Fitting a small helical binder to a DUF1795 domain

The site on this DUF1795 domain-containing protein poses a problem of mixed chemistry. Its strands expose greasy side chains such as leucine, valine and phenylalanine, while the surrounding loops carry acids, bases and backbone groups that need hydrogen-bond partners. A binder has to cover the former without stranding the latter.

Target sequence: MMKRPESIKYTARDNIGGTVTLHVNDDFNFASLVVSDSDAETITAIALREEDRPDLLAALRNARADTSANLKARADVDYRFSDSLGNHLTLHHVFGGVAIAVSEASGSLAVAFLSPDQLDELIAELEKLVTEGVA

Starting binder, an 89-residue miniprotein: MNLTLDELLEALDKIIDRVAEESSKKGEPKEEIYVRKKYHQYIVEMLKNEYDDPEEIVESLREILEENIENGDPFDKRFLEELEKLIKQ

The binder meets the site mainly through its second helix, with help from the third helix and a loop. All structures and outcomes here come from computation, and none has been measured in the lab. Each mutant is made from the best design so far and compared with it, and every swap is in the binder.

Problem: What happens when tyrosine 42, in helix 2, changes to aspartate?

Solution: The swap is predicted to destabilize the complex. Tyr42 lies against the target's Asn15 and Phe113, and its backbone hydrogen-bonds to Asn15. Aspartate still touches both and makes its own hydrogen bonds to Asn15, but it brings a negative charge close to the target's Asp14. Binder Met46 also loses target Phe95. Repulsion and the missing ring probably outweigh the contacts gained elsewhere.

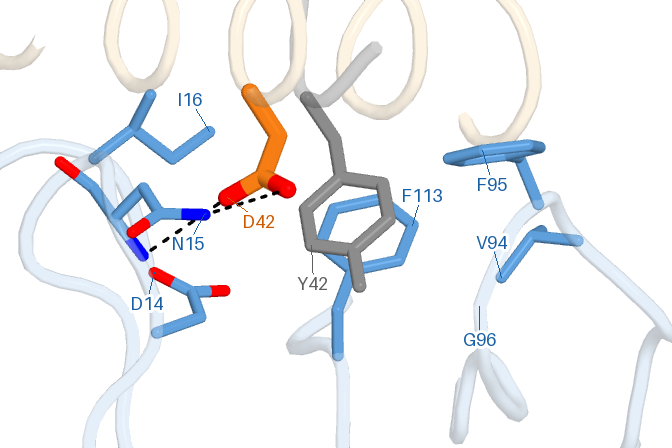
Tyrosine 42 (gray, old) to aspartate (orange, new), with target residues in blue, including Asp14, Asn15 and Phe113. Throughout, dashed lines are the polar contacts of just the one model drawn; the text counts only contacts that most of the models share.

Problem: How does the binder fare with glutamate 45 to threonine in helix 2, plus asparagine 68 to methionine in helix 3?

Solution: Predicted stability stays about the same. Thr45 rests on the target's Asn15 and Ile16 as glutamate does, and Met68 reaches target Ala73, where asparagine has no steady partner. Neither swap is kept.

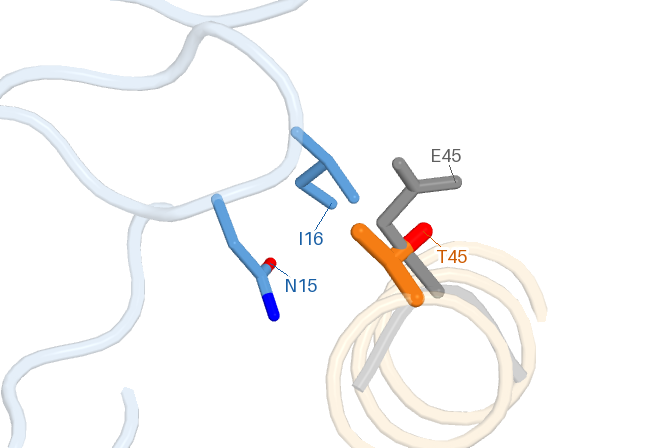
Glutamate 45 to threonine, beside target Asn15 and Ile16.

Problem: What about glutamate 45 to aspartate, alone?

Solution: This is predicted to make little difference. The shorter acid stays against the target's Asn15 and Ile16 and adds a hydrogen bond to Asn15, while binder Tyr42 gains one to the backbone of target Phe95. Such bonds may merely replace bonds to water. Glutamate stays.

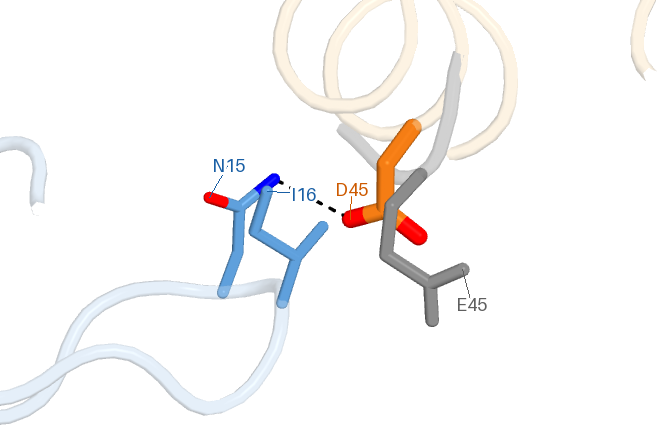
Glutamate 45 to aspartate, with target Asn15 and Ile16.

Problem: What does glutamate 32 to isoleucine do in helix 2?

Solution: The model finds the complex about as stable as before. Glu32 only grazes the target's Ala75, and isoleucine finds no lasting partner. A greasy side chain presumably has little to offer without a surface to cover.

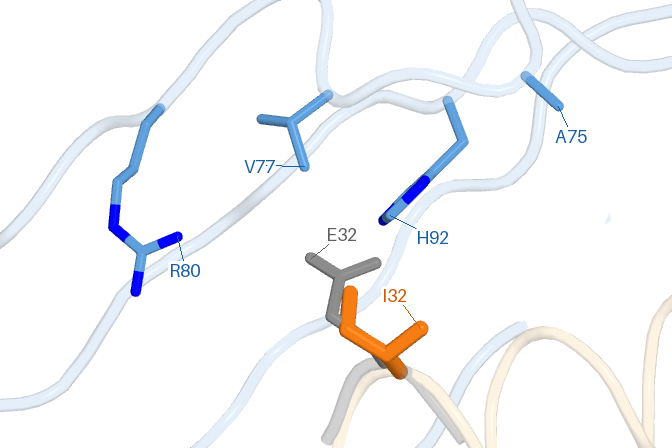
Glutamate 32 to isoleucine, near target Ala75, Val77, Arg80 and His92.

Problem: What follows from lysine 38 to tyrosine together with tyrosine 39 to methionine, both in helix 2?

Solution: Together they are predicted to destabilize the complex. Lys38 lies along the target's Asp37, Val111 and Phe113 and hydrogen-bonds to Ser38. Tyrosine keeps Val111 but turns toward target Asp14, Ile16 and Gly18. Met39 retains the old ring's contacts with target Val94 and Phe113, while binder Tyr42 loses its backbone bond to Asn15. Removing a positive charge beside an acidic loop is a plausible cost, though the two swaps cannot be separated.

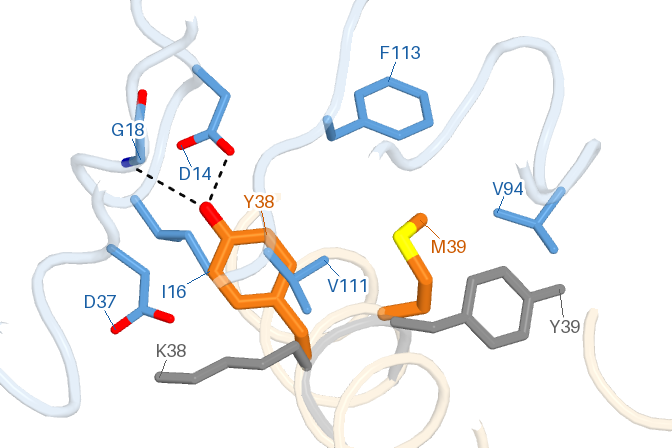
Lysine 38 to tyrosine and tyrosine 39 to methionine, with target residues including Asp14, Asp37, Val94, Val111 and Phe113.

Problem: How does glutamate 67 to isoleucine play out in helix 3?

Solution: Isoleucine is predicted to stabilize the complex, and this mutant becomes the best design so far. Glu67 hardly reaches the target's Lys72, whereas Ile67 settles against it. Lysine has a long hydrocarbon stem beneath its charge, and covering that stem may be worth more than a loose attraction to the tip.

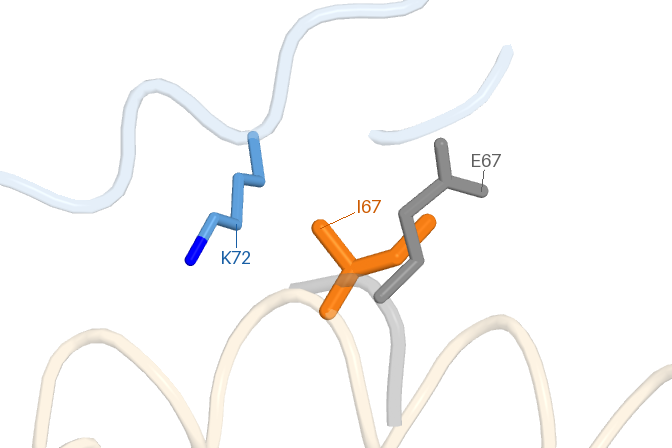
Glutamate 67 to isoleucine, next to target Lys72.

Problem: With Ile67 in place, what comes of arginine 36 to aspartate in helix 2?

Solution: The predicted effect is roughly neutral. Arg36 only brushes the target's Arg74, and aspartate forms a salt bridge with it. However, binder Ile67 loses its contact with target Lys72, so gain and loss may cancel. Arginine stays.

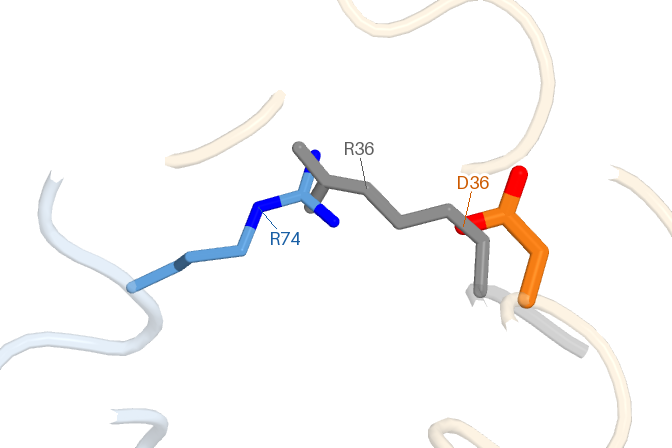
Arginine 36 to aspartate, with target Arg74.

Problem: What is the effect of lysine 30 to arginine in helix 2, combined with asparagine 68 to aspartate?

Solution: The pair is predicted to stabilize the complex, and both swaps join Ile67 in the best design so far. Lys30 has no steady partner, but arginine hydrogen-bonds to the backbone of the target's Gly107, and binder Tyr34 gains contact with target Ala110. Position 68 goes from skimming target Arg74 to skimming Ala73. This mutant alone cannot say which swap deserves the credit.

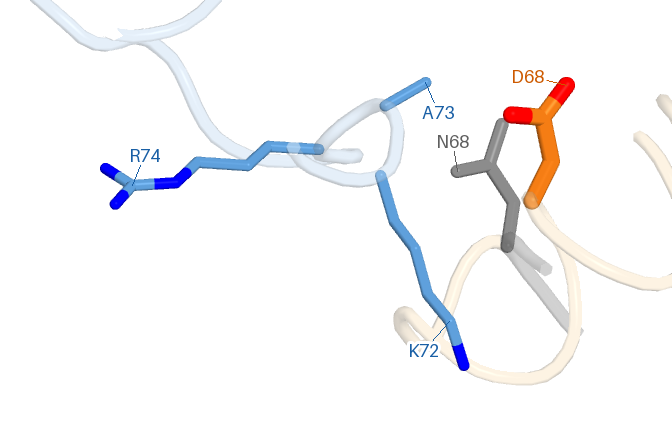
Asparagine 68 to aspartate, near target Lys72, Ala73 and Arg74.

Problem: What if tyrosine 39 goes to leucine and tyrosine 42 to glutamine?

Solution: A large destabilization is predicted. Leu39 keeps the target's Val94 and Phe113 but lets go of Phe95. Gln42 holds only Phe113, giving up tyrosine's contact with target Asn15 and the hydrogen bonds to Asn15 and the Gly96 backbone. Binder Tyr34 also loses target Ala110. The two rings seem to span this surface in a way the smaller pair cannot, though their separate shares are unknown.

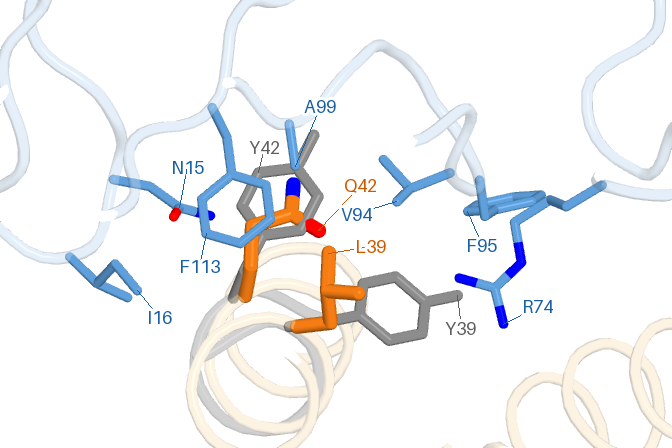
Tyrosine 42 to glutamine and tyrosine 39 to leucine, with target residues including Asn15, Val94, Phe95 and Phe113.

Problem: How do glutamate 45 to leucine and, in helix 3, asparagine 71 to tyrosine work together?

Solution: They are predicted to destabilize the complex sharply. Leu45 touches the target's Asn15 and Ile16 just as glutamate does. Tyr71 leans on target Arg74 but gives up asparagine's hydrogen bond to the Ala73 backbone. Binder Tyr42 also loses its bonds to target Asn15 and Gly96. Losing polar anchors in separate places may explain the size of the drop.

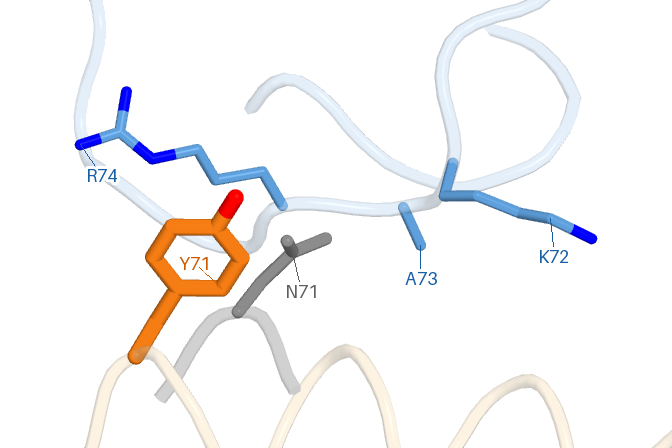
Asparagine 71 to tyrosine, with target Lys72, Ala73 and Arg74.

Problem: And glutamate 45 to leucine paired with isoleucine 67 to phenylalanine?

Solution: This mutant is predicted to destabilize the complex too, though less severely. Phe67 keeps the target's Lys72 and adds Leu71, and Leu45 stays on Asn15 and Ile16. Binder Tyr39 gains a bond to the target's Phe95 backbone, but Tyr42 again loses its bonds to Asn15 and Gly96. That repeated loss casts suspicion on Leu45, although it is never tested alone.

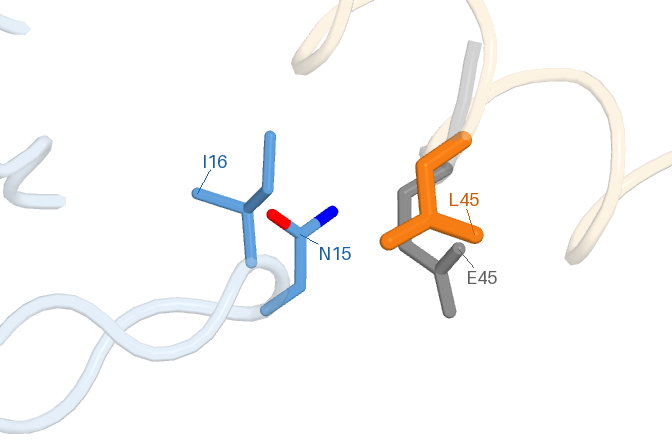
Glutamate 45 to leucine, against target Asn15 and Ile16.

Problem: What does isoleucine 64 to threonine do in helix 3?

Solution: Threonine is expected to destabilize the complex. Both side chains touch the target's Phe95, and binder Tyr42 even gains a bond to that residue's backbone. Threonine is branched like isoleucine but smaller and polar, which likely makes it a poorer cover for an aromatic ring.

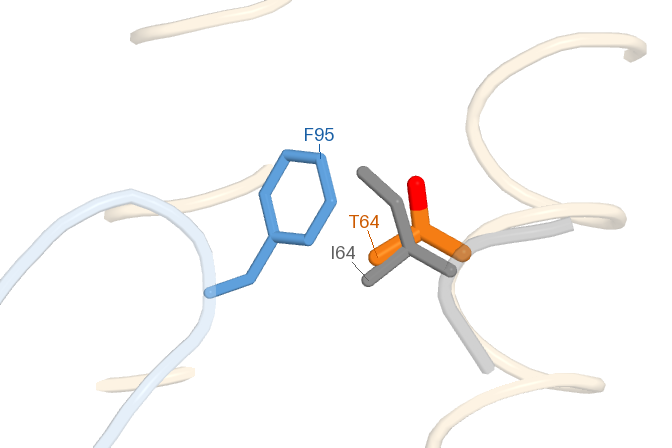
Isoleucine 64 to threonine, beside target Phe95.

Problem: What happens when aspartate 68 goes back to asparagine, with Arg30 left in place?

Solution: The reversal is predicted to destabilize the complex. Asp68 scarcely touches the target's Ala73, while asparagine packs against Arg74 and hydrogen-bonds to its backbone. Yet binder Tyr34 loses target Ala110, and Tyr39 loses Phe95. This isolates a predicted benefit from Asp68, perhaps because its charge suits the target's nearby Lys72 and Arg74 and helps seat the whole binder.

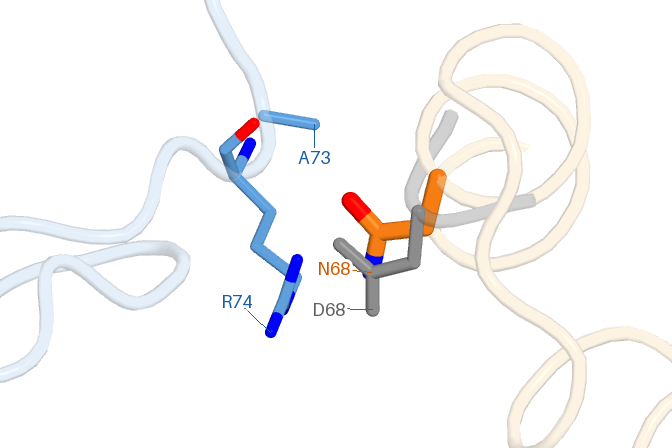
Aspartate 68 to asparagine, with target Ala73 and Arg74.

Problem: What results from glutamate 31 to isoleucine in helix 2, along with aspartate 73 to phenylalanine in the loop?

Solution: The prediction is a less stable complex. Ile31 keeps the target's Leu109 but forfeits glutamate's salt bridge to Arg80 and hydrogen bond to His88. Phe73 extends aspartate's contact with target Ala75 to His93, Val94 and Phe95, while binder Tyr39 trades its packing on Phe95 for a bond to that backbone. The new greasy contacts may not repay the lost polar ones, but neither swap is isolated.

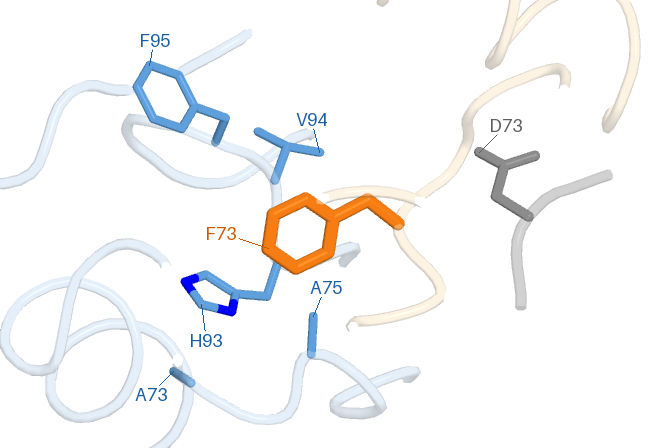
Aspartate 73 to phenylalanine, with the old binder laid onto the new pose, near target Ala75, His93, Val94 and Phe95.

Problem: How does isoleucine 64 to alanine compare?

Solution: Alanine is predicted to destabilize the complex. It still touches the target's Phe95, but a lone methyl group presumably covers much less of the ring than isoleucine does.

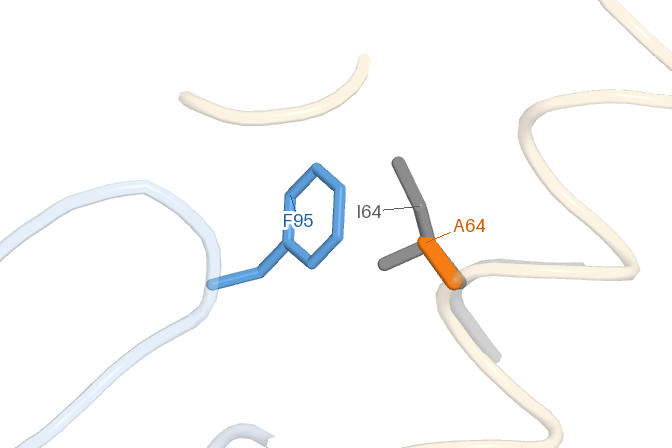
Isoleucine 64 to alanine, with target Phe95.

Problem: What does glutamate 70 to arginine change in helix 3?

Solution: Predicted stability is essentially unchanged. Neither side chain makes lasting contact with the target, which probably explains why even a charge reversal goes unnoticed. Glutamate stays.

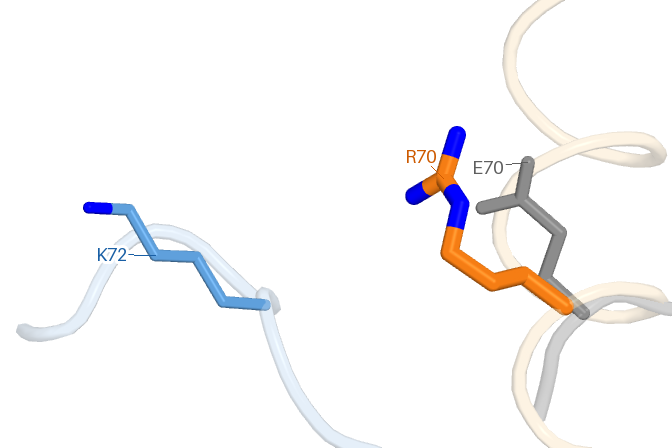
Glutamate 70 to arginine, near target Lys72.

Problem: What about isoleucine 64 to phenylalanine?

Solution: The model predicts that this swap destabilizes the complex. Phe64 meets the target's Phe95, as isoleucine does, and binder Tyr42 gains a bond to the Phe95 backbone, but Tyr39 loses its packing there. With threonine and alanine also predicted to do worse, this spot seems to need isoleucine's particular size and shape as well as its greasiness.

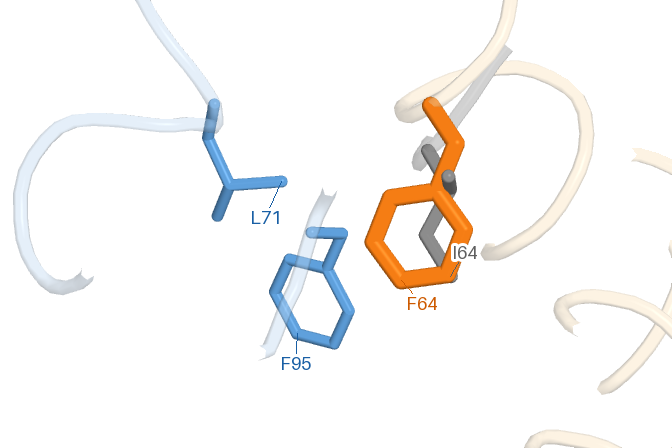
Isoleucine 64 to phenylalanine, with target Leu71 and Phe95.

The best design overall carries lysine 30 to arginine, glutamate 67 to isoleucine and asparagine 68 to aspartate. Its complex is predicted to be far more stable than the starting one, and the interface is modelled with confidence.

Final sequence: MNLTLDELLEALDKIIDRVAEESSKKGEPREEIYVRKKYHQYIVEMLKNEYDDPEEIVESLREILEIDIENGDPFDKRFLEELEKLIKQ

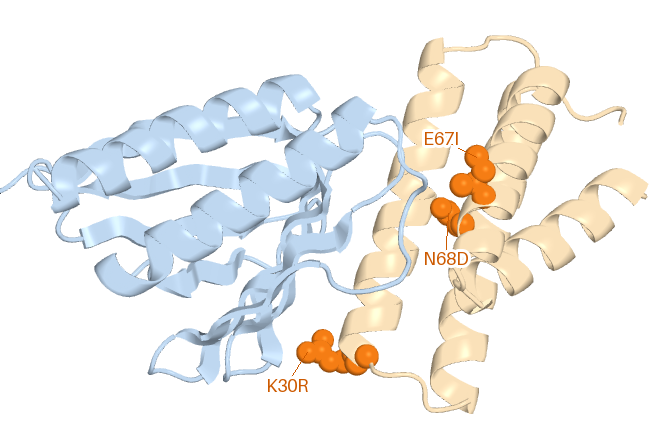
The final complex, with the target in pale blue, the binder in pale orange and the side chains that differ from the start as orange spheres.

So what does this target want? The predictions favor a helix 2 with tyrosines at 39 and 42, spanning the target's Val94, Phe95, Phe113 and Asn15. Binder Tyr34, Val35 and Met46 add packing, though none is varied here. Around them, the favored design sets Lys38 against the target's Asp37, Ser38 and Asp39, Glu31 against Arg80 and His88, and Arg30 against the Gly107 backbone, assignments that rest on paired swaps.

On helix 3, the predictions favor isoleucine at 64 for the target's Phe95, isoleucine at 67 for Lys72, an acid at 68 and, less certainly, asparagine at 71 for the Ala73 backbone. Binder positions 32, 36 and 70 tolerate the swaps tried, and 45 accepts a small polar residue. The predictions argue against an acid at 42 near the target's Asp14, against shrinking or enlarging Ile64, and, tentatively, against leucine at 45 or trading polar anchors for greasy bulk. A new contact is no sure gain in predicted stability, especially when it unseats the tyrosines of helix 2.